Nanobody replacements against an anti-sigma factor antagonist from Actinomadura

The surface covered by this binder is a patchwork: a helix edge rich in charged side chains, small and greasy residues on neighbouring strands, and loops made largely of glycine, alanine and proline, where much of what a partner can reach is backbone. It belongs to an anti-sigma factor antagonist from Actinomadura, and the sequence used may be one domain of that protein. The binder is a nanobody, a single antibody domain of 112 residues. Every structure and every effect on binding described here came from computation, and none was measured.

Target sequence: MTSADRPAPPTGLSRERRPGATVVALRGELDMATAPALREALRIALRDPGALVVIDLADVTFCDASGLALLVGTRRRTEREGAAVVLAAPRPHLARLLEISGLDRYFSVHRTVEAAGLAGPGGGSAAA

Starting nanobody: EVQLVESGGGLVQAGGSLRLSCVASGIILRNAHMAWYRQPPGNERDWVATINEYGARYADSVKGRFTVSRDNAKNTLYLQMNSLEPEDTATYYCWDVLLRIWGQGTLVTVSS

Folding the sequences together gives this model.
């Protein structure tokens, strides 16, 4: 059985608050059918986001142009409210889509949520 | 190279005020995503406030008491802290969120 035969996770999101940051994990498919509900869920989840929003893409199994537009719109809205947005852990297909679309230069893209987070000098790992 | 240098910390009685400064070099603050964080003694670093070109946001614990601002001509970020409480005692850091560059910090001690 190949990974192509695995059922997609149900589309949705979950939120984890951290000191000065909000991690939102998206899962499933980001497309024209799911984007309207996800946009509203992101609006709610990203109230009072702190300094940084990390969008965790590890469980995103499909993304088309509507999904990319969802990510762009989320960044624009969040920045107008004073917080930055970064992407974490896109699967290889989504990482390639970000490169082809040029959005890998628009977004700060990180391999892991830990790398995307707020690690700093007072956080113990400042030397890195 | 980008550098961030905080100043303005010190000892203040509860109810008092302080203004912290963060002088930036190597970047233009007008377009930067900047933040103030603080690390209370023996605790993890907490977010205080964020500012970018569109606006500012504040942690609930400081909302209404602290104000972040910047002077683009001096390339300096400020944190005005009013109605200080002993729980505000911490080392305060400014941070460039996207470049991931921190200053060295300035200590604020609020005595009861």
């Amino acid at each position: 059985m190949t990974s192509a035969d695995r059922p997609a996770p149900p589309t949705g999101l979950s939120r984890e608050r951290r000191p000065g940051a909000t991690v939102v994990a998206l899962r499933g498919e980001l497309d024209m059918a799911t984007a309207p509900a996800l946009r509203e869920a992101l609006r709610i989840a990203l109230r009072d986001p702190g300094a940084l929003v990390v969008i965790d893409l590890a469980d995103v199994t499909f993304c088309d142009a509507s999904g990319l537009a969802l990510l762009v719109g989320t960044r624009r809205r969040t920045e107008r409210e004073g917080a930055a947005v970064v992407l974490a852990a896109p699967r290889p297909h989504l990482a390639r889509l970000l490169e082809i679309s040029g959005l890998d230069r628009y977004f700060s893209v990180h391999r892991t949520v830990e790398a995307a987070g707020l690690a700093g000098p007072g956080g113990g790992s400042a030397a890195a | 190279e980008v550098q961030l240098v905080e100043s303005g910390g010190g000892l203040v009685q509860a109810g008092g005020s302080l203004r912290l400064s963060c002088v930036a070099s190597g970047i233009i603050l007008r377009n930067a995503h900047m933040a103030w964080y603080r690390q209370p003694p023996g605790n993890e670093r907490d977010w205080v406030a964020t500012i970018n070109e569109y606006g500012a946001r504040y942690a609930d614990s400081v909302k209404g008491r602290f104000t972040v601002s910047r002077d683009n001509a001096k390339n300096t970020l400020y944190l005005q802290m009013n109605s200080l409480e002993p729980e505000d005692t911490a080392t305060y850091y400014c941070w460039d969120v996207l470049l991931r560059i921190w200053g060295q910090g300035t200590l604020v001690t609020v005595s009861s």

Residues are numbered sequentially along each chain as shown, so the nanobody numbers do not follow an antibody scheme. In the starting model, the first two binding loops (CDR1 and CDR2) lay over the target's charged helix edge, Glu79 to Glu81, and the loop after it. Binder His33 rested on the target's Glu79 and Ala84, binder Asn52 made a side-chain hydrogen bond to the backbone of Glu79, and binder Tyr54 covered Glu79 and Arg80. Binder Arg57 formed salt bridges with the target's Asp48 and Glu81. The third loop (CDR3) reached the target's Leu52, Ala84 and Leu118 through Trp95, Val97 and Leu98, while its Arg100 hydrogen-bonded to the backbone of Ala115, Ala116 and Gly117. Framework residues Trp47 and Trp102 covered glycine- and proline-containing loops. Each trial below was compared with the parent, meaning the best design up to that point.

Trial 1 made the double replacement His33→Trp/Arg100→Trp in the starting design, and it was strongly disfavored by the calculation. In the parent, His33 sat against the target's Glu79 and Ala84, and Arg100 held three backbone positions from Ala115 to Gly117. The model found no reliable placement for the variant, so its new contacts cannot be read. Tryptophan cannot repeat arginine's multiple hydrogen bonds, which may have contributed, but the two replacements were not separated. The starting design remained the parent.

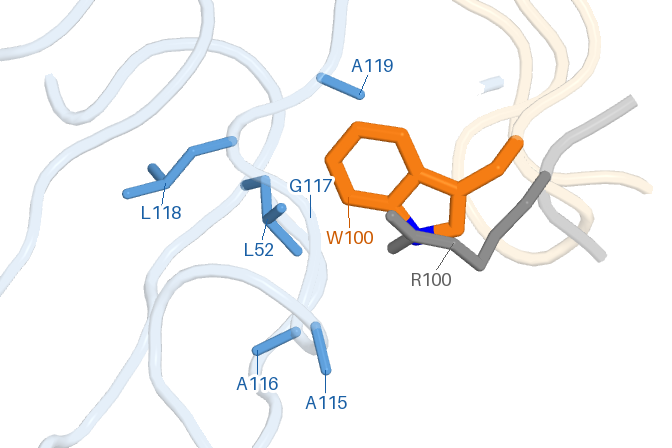
Close-up of Arg100→Trp near the target's Leu52, Ala115, Ala116, Gly117, Leu118 and Ala119, with the old side chain in gray, the new one in orange and the target's residues in blue. Dashes in these pictures mark polar contacts in a single prediction; the text counts only contacts that most of the models share.

In trial 2 the replacement was His33→Arg alone. The calculation strongly disfavored this one too, and the parent was unchanged. The histidine's contacts with the target's Glu79 and Ala84 were not replaced by any dependable arrangement. A positive charge near a glutamate might look attractive, so the result suggests that the bulk of the longer arginine mattered more here than its charge.

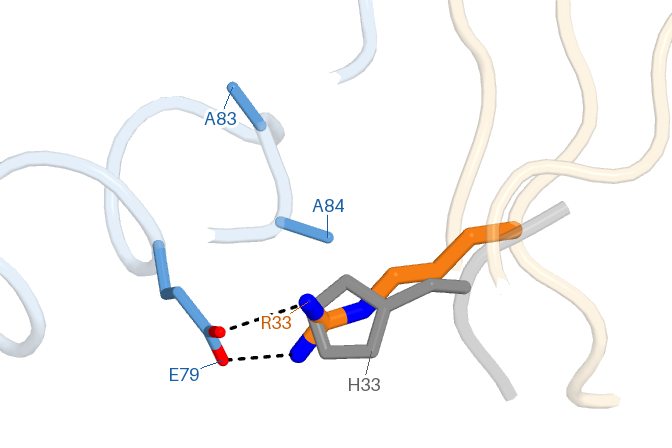
Close-up of His33→Arg near the target's Glu79, Ala83 and Ala84.

Trial 3 combined His33→Tyr/Leu98→Met, and the pair was strongly disfavored by the calculation. Both parent residues touched the target's Ala84, His33 from CDR1 and Leu98 from CDR3, with His33 also against Glu79. Once more the variant lacked a trustworthy pose. Tyrosine is aromatic like histidine but larger, which is compatible with a tight fit at position 33, though the methionine could equally have played a part. The starting design was kept.

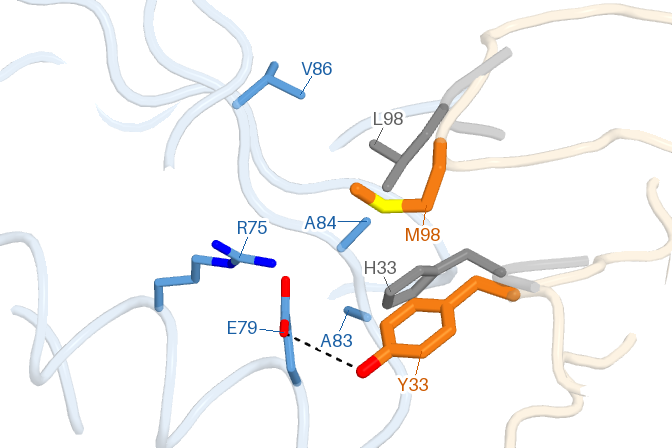
Close-up of His33→Tyr and Leu98→Met near the target's Arg75, Glu79, Ala83, Ala84 and Val86.

Trial 4 moved to CDR2 with Ile51→Leu/Tyr54→Phe. This pair was disfavored by the calculation, though less severely than the earlier ones, and was not carried forward. Ile51 made only a slight contact with the target's Gly82, whereas Tyr54 lay across Glu79 and Arg80. Phenylalanine keeps the ring but loses the hydroxyl, a plausible cost beside charged residues. With no confident model of the variant and two changes made together, that remains a guess.

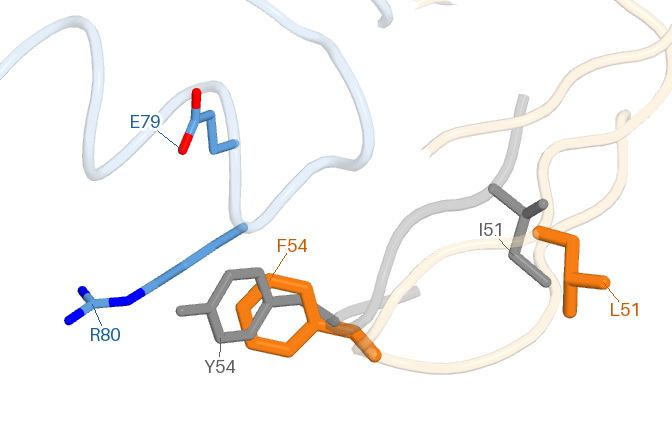
Close-up of Tyr54→Phe and Ile51→Leu near the target's Glu79 and Arg80.

For trial 5 the replacements were Ala56→Ser/Arg100→Lys. Together they were favored by the calculation, and the double variant became the new parent. Ser56, in CDR2, lightly met the target's Glu81 and Gly82, where the alanine had met only Glu81. Lys100 leaned on the target's Ala116 but, in this model, did not show the arginine's hydrogen bonds to the backbone of Ala115, Ala116 and Gly117. The listed contacts therefore do not explain the gain, nor do they show which replacement produced it.

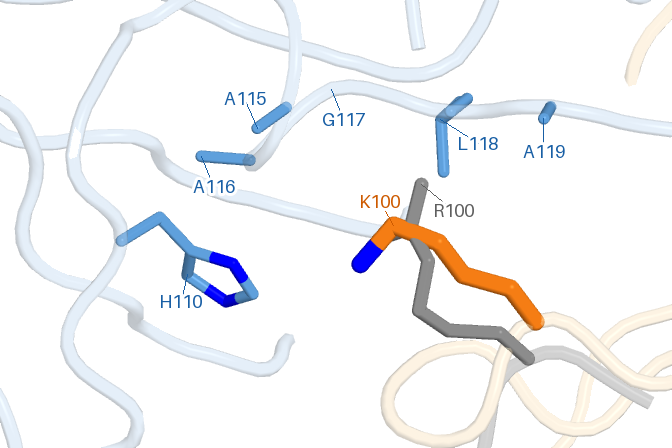
Close-up of Arg100→Lys near the target's His110, Ala115, Ala116, Gly117, Leu118 and Ala119.

Trial 6 tested Asn52→Met/Leu98→Tyr in that new parent, and the outcome was strongly disfavored by the calculation. Asn52 had hydrogen-bonded to the backbone of the target's Glu79 and rested on Gly82, while Leu98 had covered Ala84. The variant could not be placed with confidence. Methionine has no group able to replace the amide's hydrogen bond, which may be part of the loss; the larger tyrosine at position 98 may be another part. The parent stood.

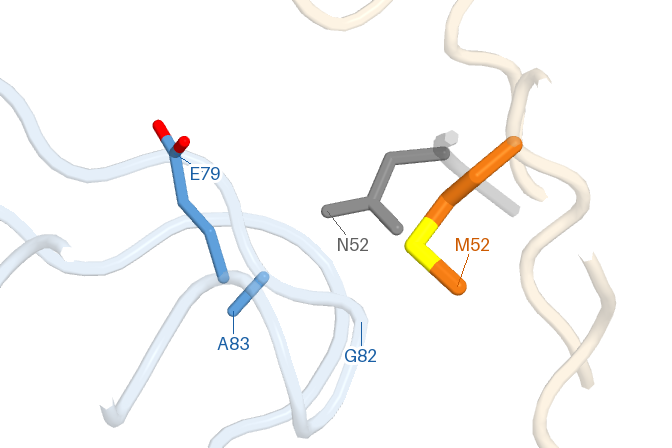
Close-up of Asn52→Met near the target's Glu79, Gly82 and Ala83.

A single small change, Gly55→Ala, made up trial 7. It was favored by the calculation and was carried forward, so the parent now held Ala55, Ser56 and Lys100. The glycine, in CDR2, had only grazed the target's Gly82; the alanine lay against Glu81. The added methyl group probably helped by giving this position a side chain with which to make contact.

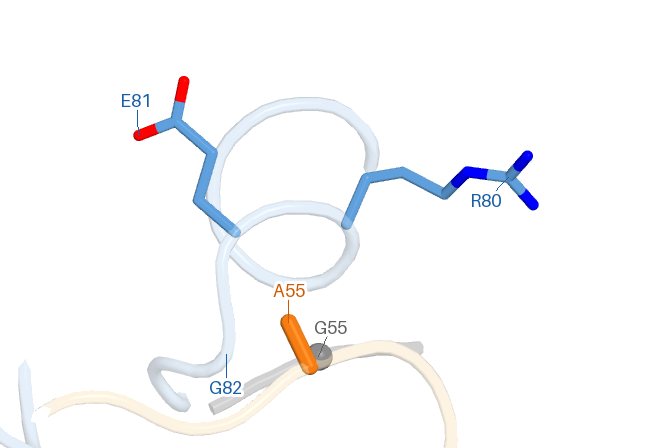
Close-up of Gly55→Ala near the target's Arg80, Glu81 and Gly82.

Trial 8 joined CDR2 and CDR3 in Asn52→Lys/Trp95→Tyr, which was strongly disfavored by the calculation. Lys52 kept only a slight touch on the target's Glu79, without the asparagine's hydrogen bond, and neighbouring Tyr54 lost its contacts with Glu79 and Arg80. At the other site, Tyr95 stayed on the target's Leu118 and even gained a hydrogen bond to the backbone of Ala119. That gain did not rescue the variant, and the weakened CDR2 contacts are the likelier source of the loss. The parent was retained.

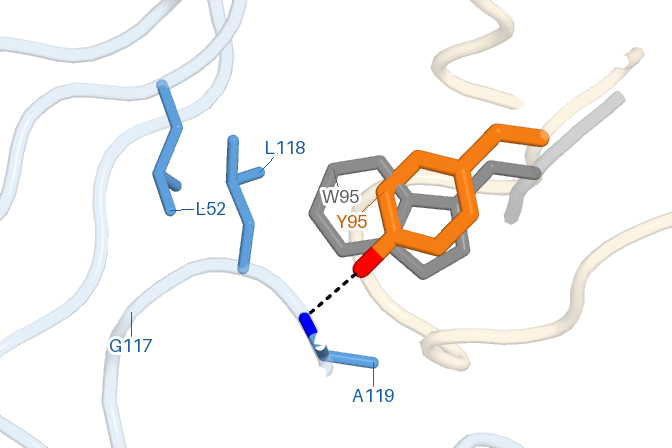
Close-up of Trp95→Tyr near the target's Leu52, Gly117, Leu118 and Ala119.

Trial 9 replaced Val97→Ile in CDR3 and was neutral in the calculation, so the parent stayed in place. The valine touched the target's Leu52; the isoleucine touched Leu52 and also Ala51. A few contacts appeared elsewhere, including one between binder Trp95 and the target's Ala119. Both side chains are branched and greasy, so the site seems to accept either, with no predicted benefit from the extra carbon.

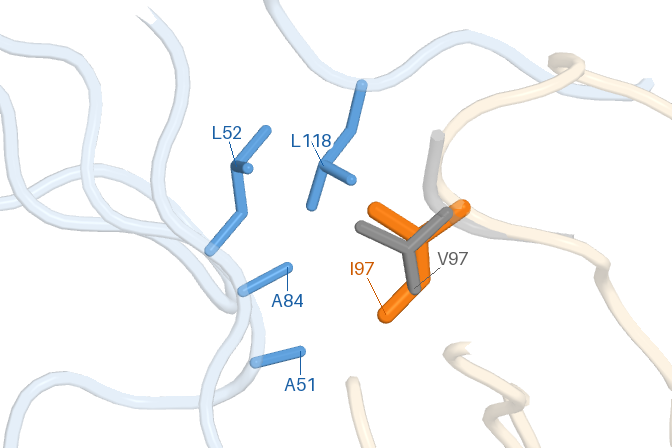
Close-up of Val97→Ile near the target's Ala51, Leu52, Ala84 and Leu118.

The replacement in trial 10, Glu53→Arg, reversed a charge in CDR2. It too was neutral in the calculation and was not adopted. Neither the glutamate nor the arginine made a lasting contact with the target, which probably explains why even so large a chemical change counted for little.

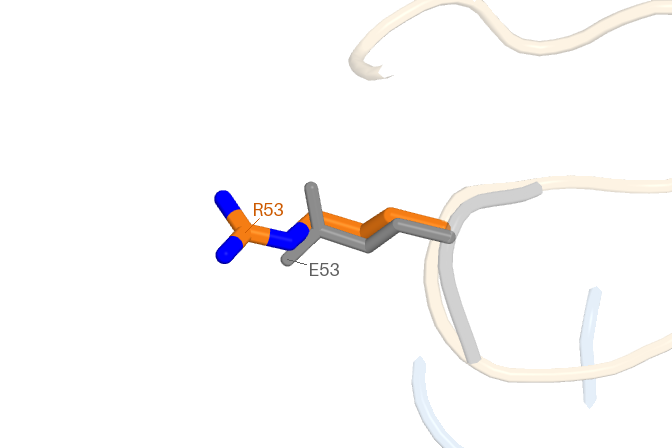
Close-up of Glu53→Arg, with no target residue close enough to be drawn.

Trial 11 returned to position 52 with Asn52→Lys by itself, and the calculation strongly disfavored it. This shows that the lysine was damaging without any change at Trp95. The parent's asparagine bonded to the backbone of the target's Glu79 and rested on Gly82, and no confident model showed lysine doing the same. Its positive charge near Glu79 evidently did not compensate in the prediction. The parent was unchanged.

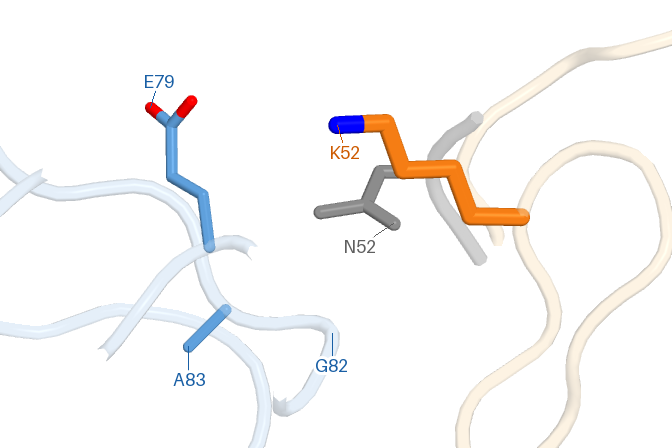
Close-up of Asn52→Lys near the target's Glu79, Gly82 and Ala83.

In trial 12, Ala55→Gly/Leu98→Phe undid the change at position 55 while enlarging position 98. The pair was strongly disfavored by the calculation, and the parent remained. Gly55 fell back to a faint touch on the target's Gly82, losing Glu81. Phe98, by contrast, kept Ala84 and added Val86 and Ser108. More contact at position 98 therefore did not bring a better prediction, perhaps because the bulkier ring fits at some cost, although the shares of the two replacements are unknown.

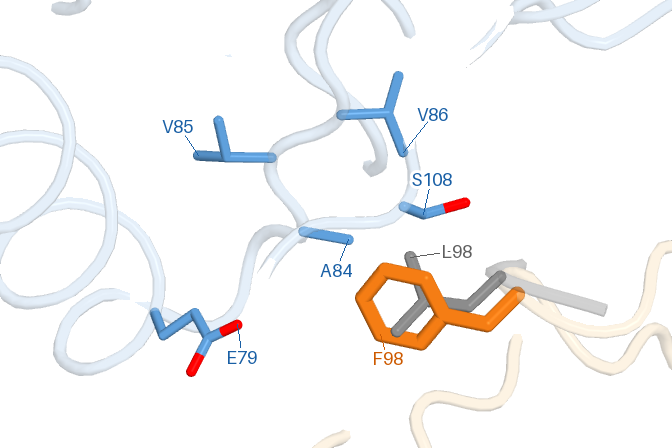
Close-up of Leu98→Phe near the target's Glu79, Ala84, Val85, Val86 and Ser108.

Trial 13 paired the same phenylalanine with a loss of side chain in Leu98→Phe/Lys100→Gly. It was strongly disfavored by the calculation and went no further. In the parent, Lys100 hydrogen-bonded to the backbone of the target's Ala116 and Gly117 and rested on Ala116; Gly100, having no side chain, held nothing steadily. Phe98 again reached Ala84, Val86 and Ser108, but binder Tyr37 and Trp95 both let go of Leu118. Loss of the lysine's contacts probably contributed, without accounting for the whole result.

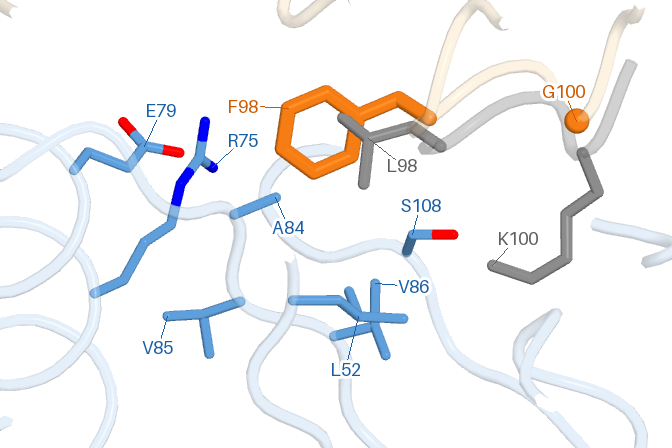
Close-up of Leu98→Phe and Lys100→Gly near the target's Leu52, Arg75, Glu79, Ala84, Val85, Val86 and Ser108.

Trial 14 placed an acid in CDR2 through Thr50→Asp, a replacement strongly disfavored by the calculation. The threonine had rested on the target's Ala51, and the variant gave no pose that could be trusted. This part of the target already carries acidic Asp48 and Glu81, so another negative charge on the binder was probably unwelcome. The parent was kept.

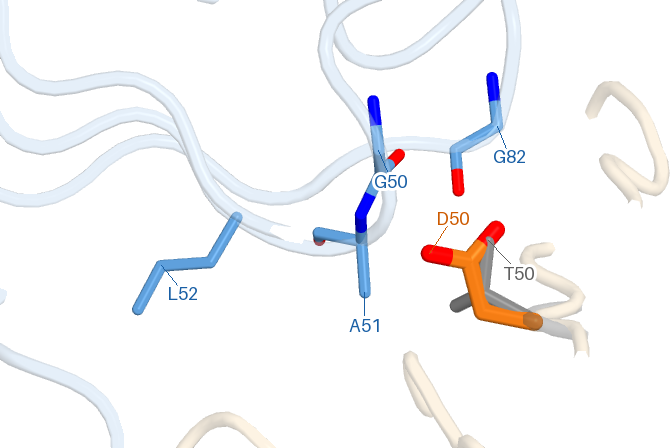
Close-up of Thr50→Asp, with the variant laid onto the earlier design's pose, near the target's Gly50, Ala51, Leu52 and Gly82.

Trial 15 removed a positive charge with Arg57→Leu, and it was strongly disfavored by the calculation. The parent's Arg57 was among its busiest residues: it touched the target's Asp48, Pro49, Glu81 and Gly82, formed a salt bridge with Asp48, and hydrogen-bonded to the backbone of Gly50 and Glu81. Leucine can offer neither charge nor hydrogen bonds from its side chain, a likely reason for the loss, although the variant itself was not confidently placed. The parent held.

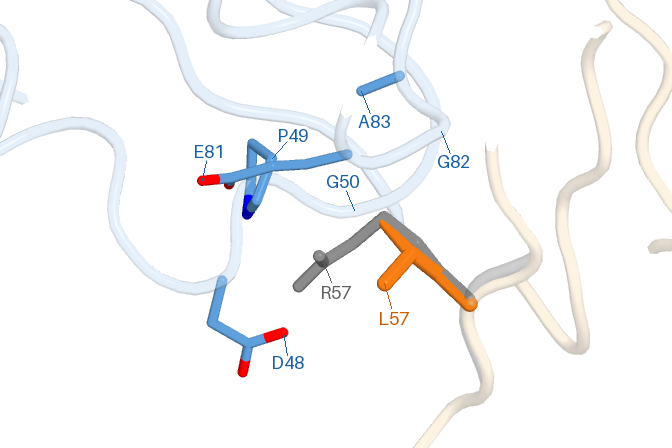
Close-up of Arg57→Leu, with the variant laid onto the earlier design's pose, near the target's Asp48, Pro49, Gly50, Glu81, Gly82 and Ala83.

Trial 16 kept the charge at that position with Arg57→Lys. This was still disfavored by the calculation, but less heavily than leucine, and the parent did not change. Lys57 touched only the target's Glu81, giving up the salt bridge with Asp48 and the backbone hydrogen bonds. Binder Thr50 gained a hydrogen bond to the backbone of Gly82, which was not enough to offset this. Positive charge seems useful here, but arginine's larger polar group appears to use the site more fully.

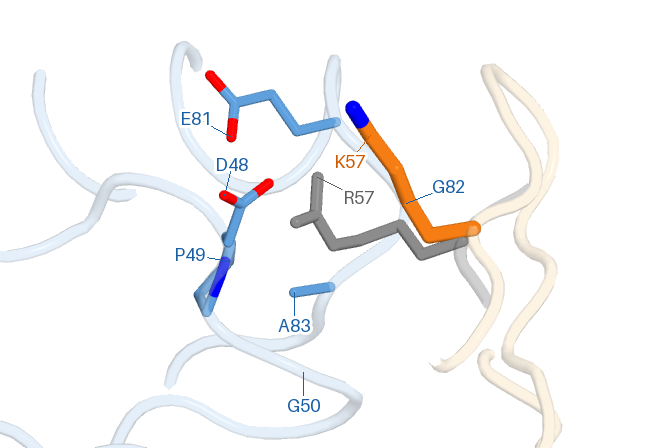
Close-up of Arg57→Lys near the target's Asp48, Pro49, Gly50, Glu81, Gly82 and Ala83.

Ala35→Val, in CDR1, was the replacement in trial 17, and it proved neutral in the calculation. Both side chains met the target's Ala51 only lightly. Elsewhere the changes ran both ways: binder Arg45 gained hydrogen bonds to the backbone of Pro121 and Gly122, while Leu98 lost its contact with Ala84. Such a mixture fits a small net effect, and the parent was left as it was.

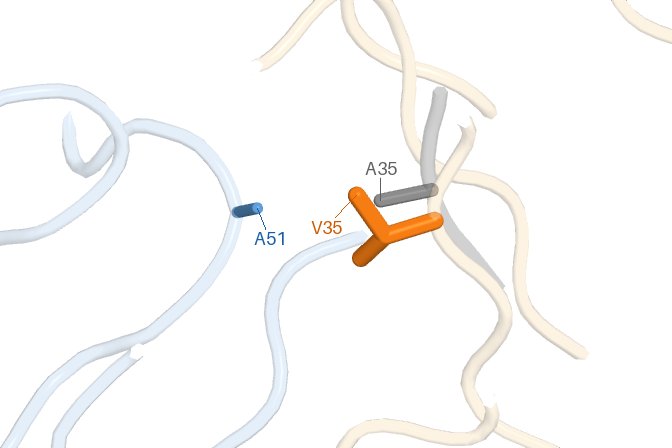
Close-up of Ala35→Val near the target's Ala51.

Trial 18 changed two CDR2 neighbours at once, Asn52→Leu/Tyr54→Arg, and was strongly disfavored by the calculation. The parent residues both served the target's helix edge, Asn52 by its hydrogen bond to the backbone of Glu79 and Tyr54 by covering Glu79 and Arg80. No dependable pose emerged. Leucine cannot make the asparagine's bond, and arginine brings a positive charge towards Arg80, but the trial cannot divide the blame. The parent stayed.

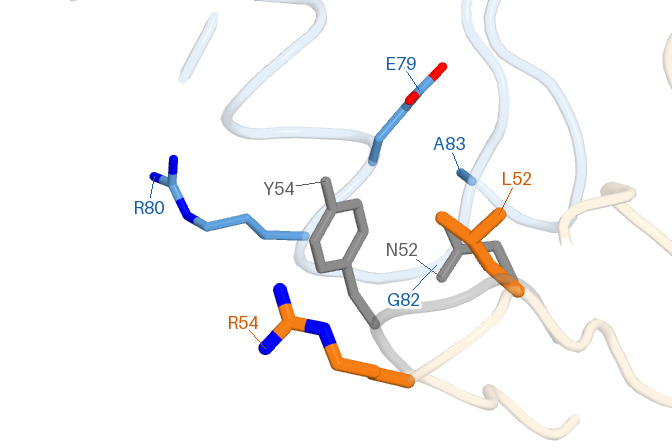
Close-up of Asn52→Leu and Tyr54→Arg near the target's Glu79, Arg80, Gly82 and Ala83.

Trial 19 put an aromatic side chain at the same site with Asn52→Tyr, and this was strongly disfavored by the calculation. Tyr52 still lay against the target's Glu79 and Gly82, but the hydrogen bond to the Glu79 backbone was gone. Binder Tyr54 also lost Glu79 and Arg80, despite a new salt bridge between binder Arg57 and Glu81. The larger ring probably displaced its neighbour, so keeping contact at position 52 was not sufficient. The variant was not carried forward.

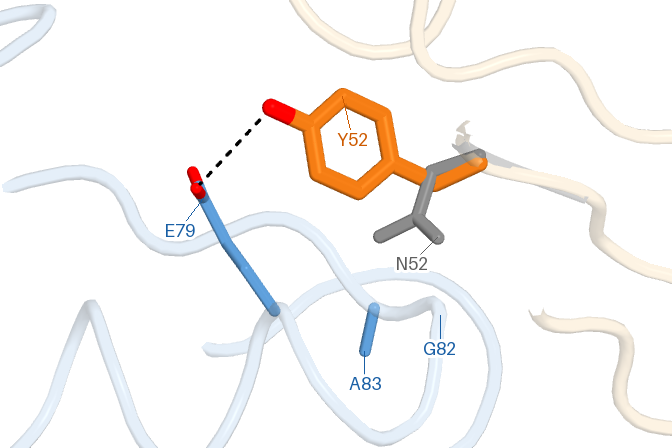
Close-up of Asn52→Tyr near the target's Glu79, Gly82 and Ala83.

The overall best was therefore the parent set in trial 7, which differs from the starting design by Gly55→Ala/Ala56→Ser/Arg100→Lys. It was strongly favored by the calculation over the start, with moderate confidence in its modelled interface.

Final nanobody: EVQLVESGGGLVQAGGSLRLSCVASGIILRNAHMAWYRQPPGNERDWVATINEYASRYADSVKGRFTVSRDNAKNTLYLQMNSLEPEDTATYYCWDVLLKIWGQGTLVTVSS

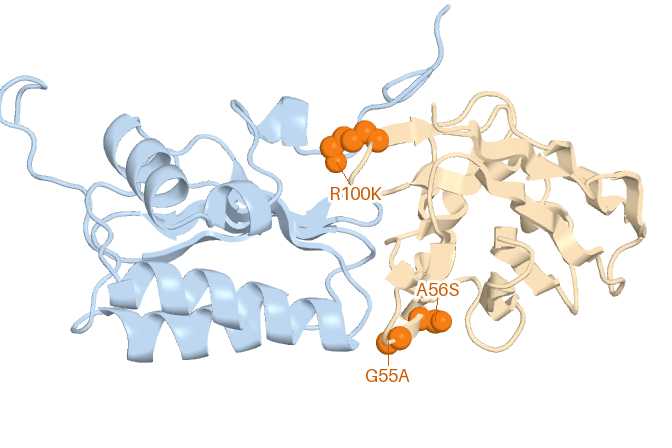
The whole final complex, with the target in pale blue, the binder in pale orange, and the side chains that differ from the start shown as orange spheres.

What this target wants from a binder, as far as the predictions show, is a close polar fit along Glu79 to Gly82 and compact greasy contacts beside it. Position 52 favors asparagine, which bonds to the Glu79 backbone; lysine and tyrosine each failed alone, and methionine and leucine failed in pairs. Position 57 favors arginine, facing Asp48 and Glu81, with lysine a weaker substitute and leucine much worse. At position 33 the predictions favor histidine over larger side chains, most clearly over arginine, which was tested alone. Tyrosine at 54 appears useful against Glu79 and Arg80, though its replacements were never isolated.

Small side chains suit the rest of CDR2. Alanine at 55 is favored over glycine, and threonine at 50 over a negatively charged aspartate. In CDR3, leucine at 98 is the safest choice on present evidence, since methionine, tyrosine and phenylalanine all appeared in poorly ranked pairs. Lysine at 100 belongs to a favored pair and can reach the backbone of Ala116 and Gly117, but its own share of the gain is unproven. Positions 35, 53 and 97 tolerated the single replacements tried and offer little predicted leverage. The main things to avoid are added bulk at 33 and 52, added negative charge near Asp48 and Glu81, and the assumption that more contacts must mean stronger predicted binding.